# Worked Steps in Designing a Binder for Darcynin

The target is darcynin, from the Telluria group.

Target sequence: MKPKLTYTVIMCYNFSNTWLGMSRDQRKAFEMEHVVPIFARYDKLLRRRAYDAEGFCTEFTDFMIIETTDLAYYYYMVEELRDSRLLSDGLCSIDKVFIGIEDGYHQFEEDLAKEVEHESVAA

Starting binder: GSFLSKRELADAMRYLFSSDSDIKREMPKKTLRLVLKYADANSPEAAEIAREYFDERGKDFDAFLAQ

Every structure and every outcome below is computed: each verdict reports how a structure prediction model sees the interface, and none comes from a laboratory measurement.

## 1. Step 1: A12G with E26R

Problem. The starting binder is the first working design. In its helix 1, A12 packs against target K28 and M32. In a loop, E26 has no steady contact with the target. The changes are A12G and E26R. What do they do together?

Solution. The pair is predicted to be strongly advantageous, and both changes are carried forward. Binder G12 now only grazes target M32, while binder R26 forms a salt bridge with target E33. Binder D11 also gains a salt bridge with target K28. Opposite charges meeting at R26 probably help, but the pair cannot show how much each change contributes.

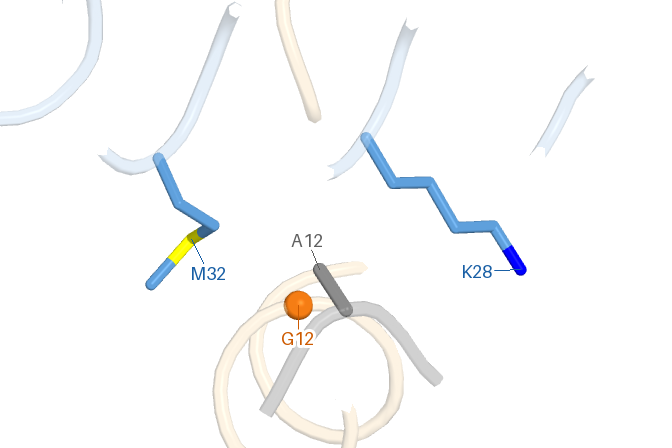
A12G in close-up, with the old binder side chain in gray, the new one in orange, and target K28 and M32 in blue. Throughout, dashed lines are the polar contacts of just the one model drawn; only those that persist from model to model count as bonds in the text.

## 2. Step 2: G12K with N42V

Problem. Binder G12 just grazes target M32, and N42, in helix 2, hydrogen-bonds to target D43. The changes are G12K and N42V. Does a long, charged side chain suit position 12?

Solution. Predicted affinity falls sharply, so the working design stays as it was. K12 does find partners, packing on target K28, E31 and M32 and forming a salt bridge with E31. But binder D11 loses its salt bridge with target K28, and V42 cannot replace the hydrogen bond to D43. One likely cost is the new lysine's positive charge beside target K28.

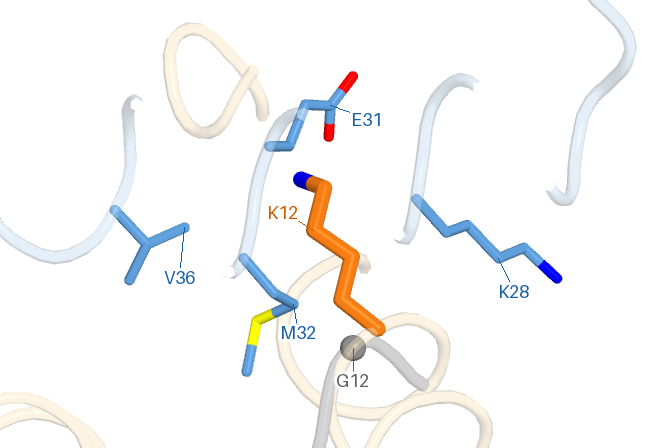
G12K in close-up, with target K28, E31, M32 and V36.

## 3. Step 3: G12F with L34Y

Problem. Position 12 is tested again, this time with an aromatic ring, alongside a change in helix 2, where binder L34 packs on target A40 and R41. The changes are G12F and L34Y. Can the interface take both rings?

Solution. This pair is expected to hurt badly, and it is not kept. The model finds no dependable placement for the changed binder, so there are no new contacts to interpret. Both new side chains are bulkier than the old ones, and crowding is a plausible cause, though either could be responsible.

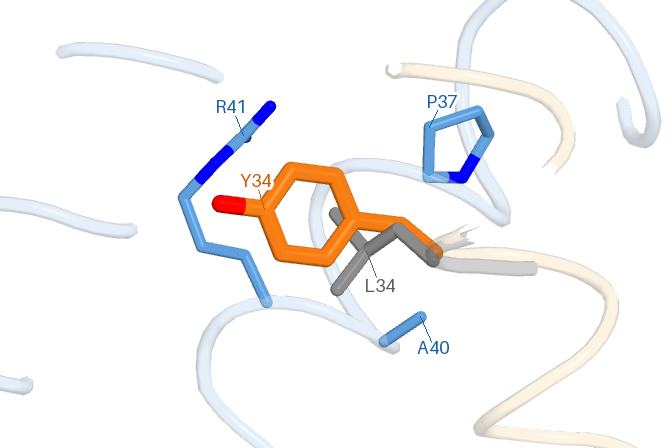
L34Y in close-up, with target P37, A40 and R41.

## 4. Step 4: T31D

Problem. Binder T31, in helix 2, packs on target P37. The single change is T31D. What follows from trading a neutral polar side chain for an acidic one?

Solution. T31D is predicted to improve binding, and it joins the working design. D31 still packs on target P37, and binder L4 now also packs on target K28. These contacts are nearly the same as before, so they do not really explain the gain.

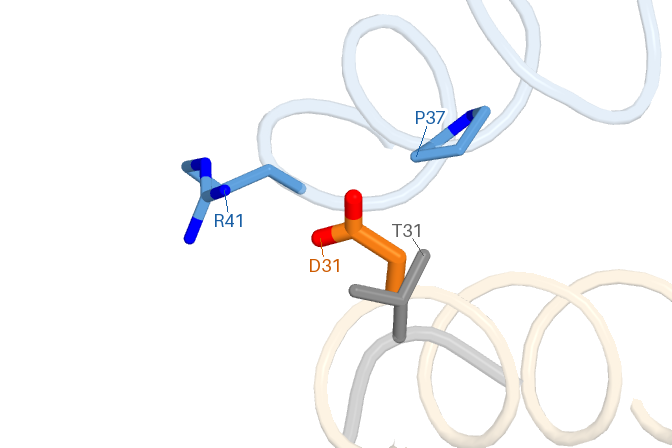
T31D in close-up, with target P37 and R41.

## 5. Step 5: M13L with Y15A

Problem. Both changes lie in helix 1. Binder M13 only grazes target M32, while Y15 hydrogen-bonds to target D25 and packs on D25 and K28. The changes are M13L and Y15A. Is a firmer hold at 13 worth a smaller side chain at 15?

Solution. Predicted affinity rises, and both changes are retained. L13 packs on target M32, as does binder L9. A15 gives up the hydrogen bond but still packs on target D25, K28 and A29. The salt bridge from binder R26 to target E33 drops out of this model. Added hydrophobic packing around M32 may account for the gain, although the two changes are not separated.

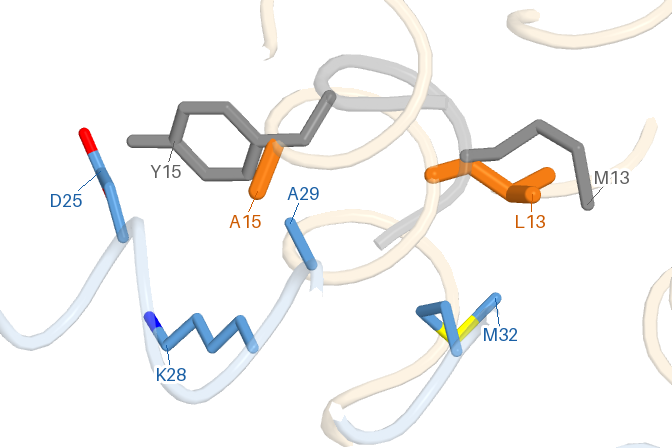
Y15A and M13L in close-up, with target D25, K28, A29 and M32.

## 6. Step 6: G1S with L13G

Problem. At the start of the chain, the backbone of binder G1 hydrogen-bonds to target D62. Binder L13 packs on target M32. The changes are G1S and L13G. How do they balance?

Solution. Together they are predicted to be severely damaging, and the working design is unchanged. S1 gains contacts, packing on target F15 and making backbone hydrogen bonds to D52 and D62. G13, however, merely brushes target M32, and binder L9 loses its packing there too. Lost hydrophobic contact at M32 is the likelier cause, but G1S was not tested alone.

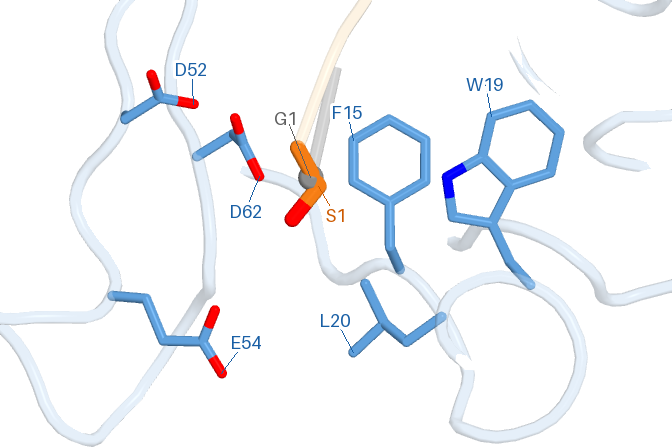
G1S in close-up, with target F15, W19, L20, D52, E54 and D62.

## 7. Step 7: K30F with D31G

Problem. These neighbors sit in helix 2. Binder K30 has no steady contact with the target, and D31 packs on target P37. The changes are K30F and D31G. What happens to this stretch of the interface?

Solution. The pair is predicted to impair binding greatly, and neither change is kept. F30 makes only slight contact with target R41, and G31 has no steady contact at all. Backbone hydrogen bonds from binder G1 to target D62 and from binder F3 to target E31 also disappear. Glycine has no side chain to hold P37, which may be part of the loss.

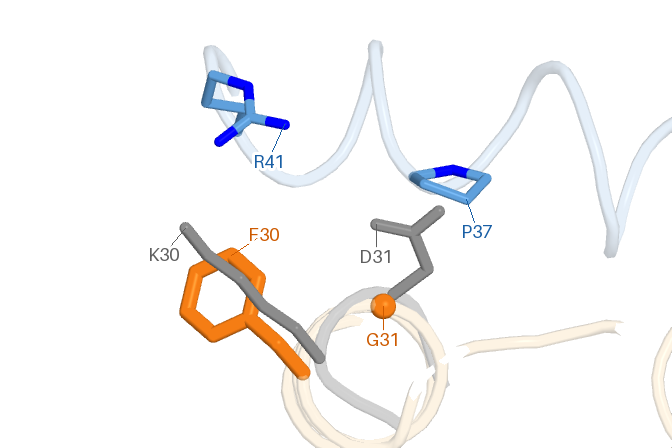
D31G and K30F in close-up, with target P37 and R41.

## 8. Step 8: S2G with L34I

Problem. Binder S2, in the first loop, hydrogen-bonds to target E31. Binder L34 packs on target A40 and R41. The changes are S2G and L34I. Can the design spare the serine's side chain?

Solution. The two changes are expected to help, and both enter the working design. G2 only skims target F15, E31, D52 and D62, and the backbone hydrogen bonds of binder G1 and F3 are lost. I34 packs on target P37 and A40, and binder D31 now forms a salt bridge with target R41. That pairing of opposite charges may outweigh the losses, though the credit cannot be divided.

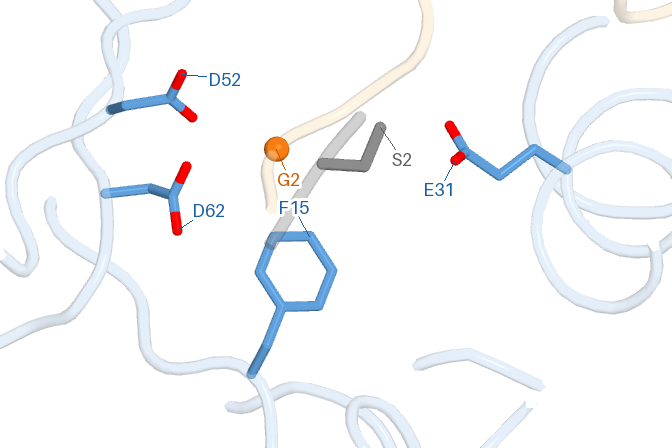
S2G in close-up, with target F15, E31, D52 and D62.

## 9. Step 9: L4F

Problem. Binder L4, in the first loop, packs on target K28, E31 and M32, and its backbone hydrogen-bonds to E31. The single change is L4F. Is a larger, aromatic side chain a good exchange here?

Solution. L4F is predicted to be harmful, and leucine stays. F4 packs on target M32, V36 and F39, and its backbone hydrogen bond moves to R48. Nearby, binder F3 loses its packing on target V35, and L9 loses M32. The larger ring probably disturbs its neighbors more than its own new contacts repay.

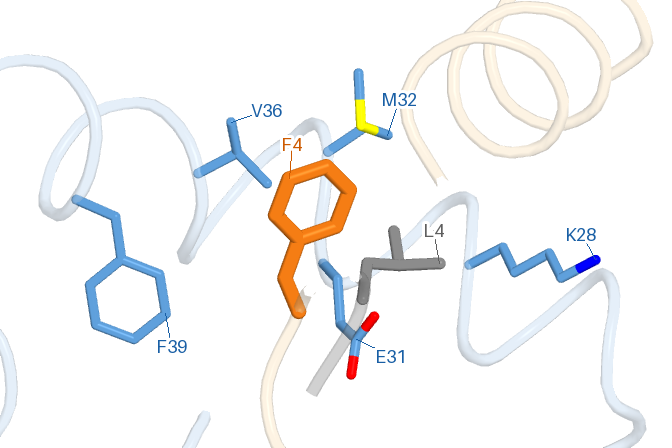
L4F in close-up, with target K28, E31, M32, V36 and F39.

## 10. Step 10: G12V

Problem. Binder G12 lightly touches target K28 and M32. The single change is G12V. Does a modest hydrophobic side chain fit where the residue is now glycine?

Solution. Predicted affinity drops steeply, and G12 remains. V12 packs on target K28 and M32, and binder N42 regains a hydrogen bond to target D43. Yet binder D11 loses its packing and salt bridge with target K28, and L9 loses M32. There seems to be little room at 12, so that a side chain gains its own contacts at its neighbors' expense.

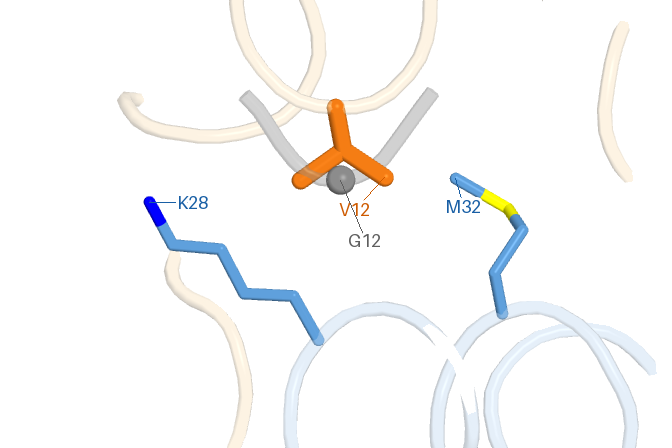
G12V in close-up, with target K28 and M32.

## 11. Step 11: I23V with V35Y

Problem. Binder I23, in a loop, just reaches target E33. Binder V35, in helix 2, packs on target V36 and P37. The changes are I23V and V35Y. What does the interface make of one slightly smaller and one much larger side chain?

Solution. The pair is predicted to be gravely damaging, and the working design stands. The model cannot place the changed binder with confidence, so no new contacts can be read. Tyrosine's size at 35 is the more obvious suspect, but the two changes were made together.

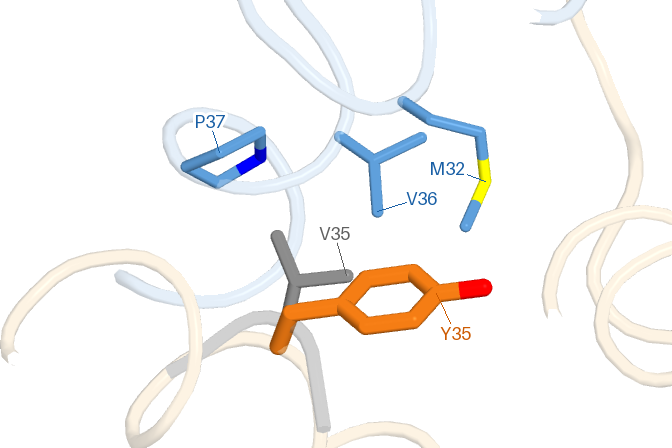
V35Y in close-up, with target M32, V36 and P37.

## 12. Step 12: F3R with M27E

Problem. Binder F3, in the first loop, packs on target Y13, F15, V35, F39, M64 and L86. Binder M27, in a later loop, packs on target E33. The changes are F3R and M27E. Can charged side chains serve in these places?

Solution. They are expected to hurt severely, and both are dropped. Once more the predicted placement is unreliable. Arginine would put a charge among largely hydrophobic target residues, a likely problem, though M27E may contribute as well.

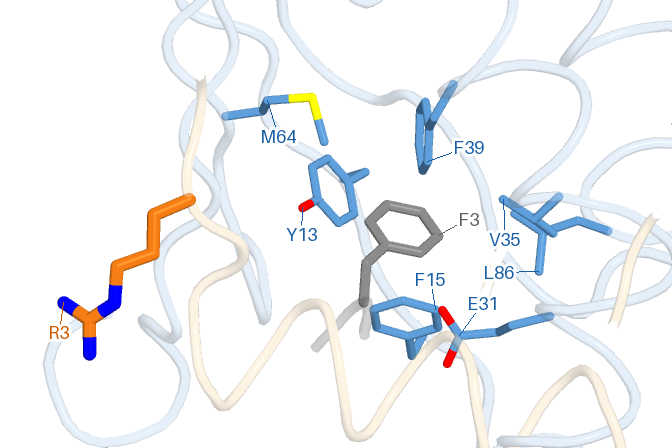
F3R in close-up, with the variant laid onto the earlier design's pose and target Y13, F15, E31, V35, F39, M64 and L86.

## 13. Step 13: F3L with L9I

Problem. Binder F3 faces the same six target residues, and L9, in helix 1, packs on target M32. The changes are F3L and L9I, both keeping a hydrophobic side chain. Is that enough?

Solution. Predicted affinity falls, and the working design keeps F3 and L9. L3 packs only on target F15, E31 and F39, while I9 still packs on M32. Binder D11 loses its salt bridge with target K28. Leucine is smaller than phenylalanine and not aromatic, so it probably fills the F3 site less well.

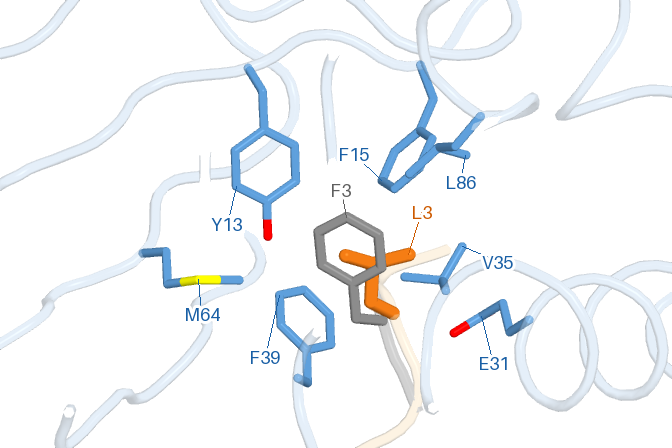
F3L in close-up, with target Y13, F15, E31, V35, F39, M64 and L86.

## 14. Step 14: L16S

Problem. Binder L16, in helix 1, packs on target M32. The single change is L16S. What does it cost to make this residue small and polar?

Solution. L16S is predicted to be tolerated, with about the same affinity, and the working design keeps leucine. S16 hydrogen-bonds to target E33 in place of the packing on M32. The polar contact may roughly offset the hydrophobic one.

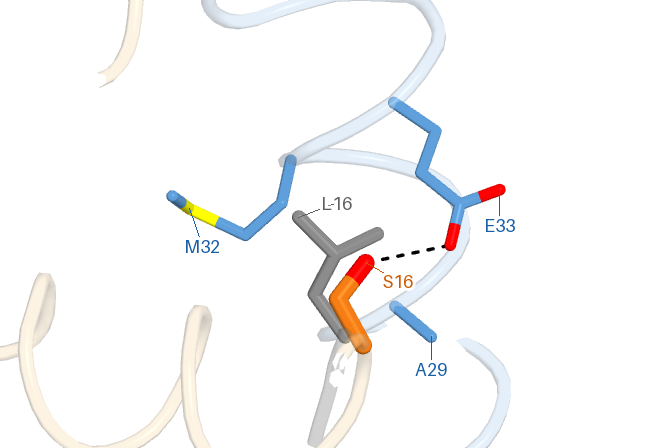
L16S in close-up, with target A29, M32 and E33.

## 15. Step 15: K6E with L13M

Problem. Both residues are in helix 1. Binder K6 forms a salt bridge with target D43, and L13 packs on target M32. The changes are K6E and L13M. How does the interface respond?

Solution. The pair is predicted to impair binding, and it is set aside. E6 has no steady contact, while M13 still packs on target M32. Reversing the charge at 6 removes the attraction to D43, which probably matters, though L13M may also play a part.

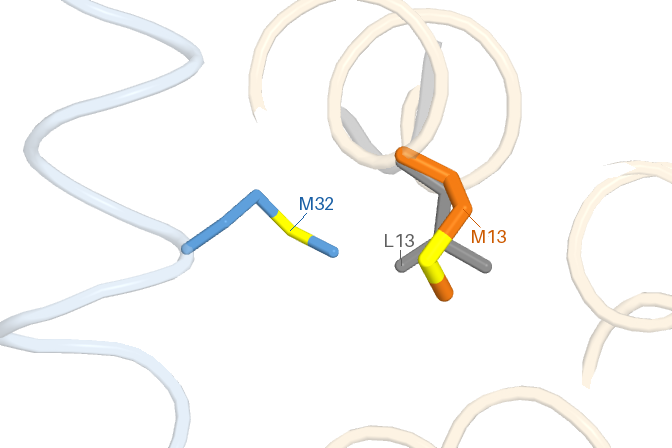
L13M in close-up, with target M32.

## 16. Step 16: L4F with M27F

Problem. L4F returns with a partner. Binder L4 packs on target K28, E31 and M32, with a backbone hydrogen bond to E31, and M27 packs on target E33. The changes are L4F and M27F. Do two aromatic rings work together?

Solution. This combination is predicted to be highly damaging, and it is not adopted. F27 reaches more of the target, packing on M32, E33 and P37. F4 packs only on E31 and loses the backbone hydrogen bond. The poorer hold at position 4 is a likely factor, while the share due to M27F is unknown.

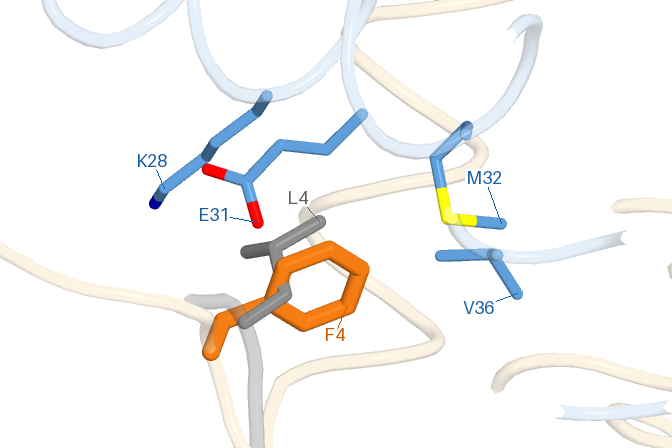
L4F in close-up, with target K28, E31, M32 and V36.

## 17. Step 17: L13E with N42I

Problem. Binder L13 packs on target M32, and N42 barely meets target D43. The changes are L13E and N42I, one adding a charge and the other removing polarity. What is the result?

Solution. Predicted affinity falls heavily, and neither change is accepted. No trustworthy placement emerges for the changed binder. An acidic side chain is a poor match for hydrophobic M32, which may explain much of it, but N42I cannot be cleared.

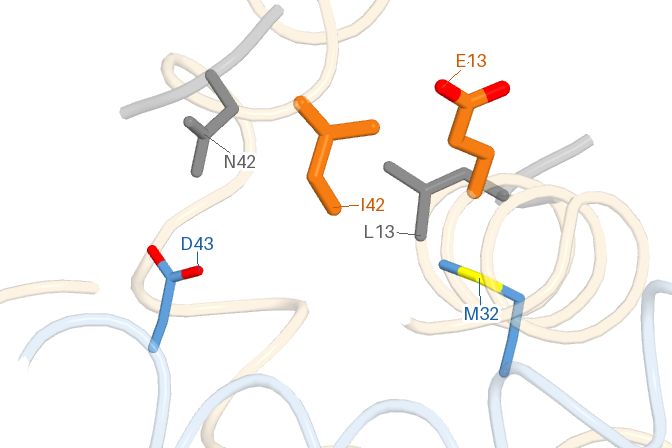
N42I and L13E in close-up, with the variant laid onto the earlier design's pose and target M32 and D43.

## 18. Step 18: F54Y with F61L

Problem. Binder F54, in helix 3, and F61, in helix 4, have no steady contact with the target. The changes are F54Y and F61L. Do they matter from a distance?

Solution. The pair is predicted to be harmless, leaving affinity about level, and the working design is not altered. Y54 and L61 also make no steady contact, which fits the lack of effect.

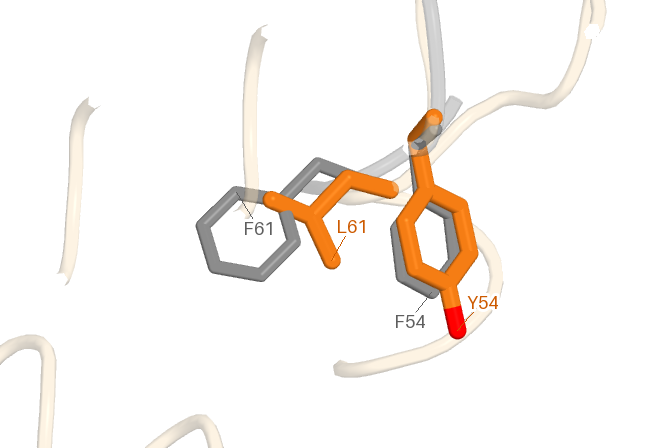
F54Y and F61L in close-up, with no target residue close enough to be drawn.

## The final design

The best design overall is the working design reached at step 8. It carries S2G, A12G, M13L, Y15A, E26R, T31D and L34I, and its predicted affinity is far above that of the starting binder.

Final binder: GGFLSKRELADGLRALFSSDSDIKRRMPKKDLRIVLKYADANSPEAAEIAREYFDERGKDFDAFLAQ

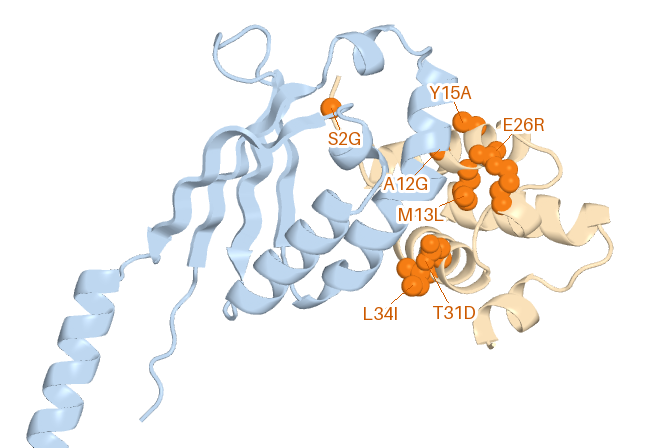
The whole final complex, with the target in pale blue, the binder in pale orange, and the side chains that differ from the start as orange spheres.

## What this target wants from a binder

The predictions favor a large aromatic anchor at binder position 3, where F3 fills a pocket lined by target Y13, F15, V35, F39, M64 and L86. Leucine and arginine both appear in losing pairs there. Beside it, leucine suits position 4, since phenylalanine is predicted to be worse even alone.

Around target M32, they favor hydrophobic side chains at 9 and 13. Glycine and glutamate at 13 each belong to strongly damaging pairs. Position 16 is more forgiving, accepting serine. Position 12 should stay glycine: valine alone is sharply worse, and lysine and phenylalanine fare badly in pairs.

Charge should complement the target. In the final model, binder K6 faces target D43, D11 faces K28, R26 faces E33 and D31 faces R41. Aspartate at 31 helps on its own, although its salt bridge appears only later.

Along helix 2, I34 and V35 pack against target P37 and its neighbors. Tyrosine at either position occurs only in strongly damaging pairs, so bulk there is suspect rather than proven harmful. The same caution covers glutamate or phenylalanine at 27 and valine or isoleucine at 42. Above all, the predictions advise against judging a change by its own new contacts: at position 12, larger side chains touch more of the target, yet the interface as a whole is predicted to be weaker.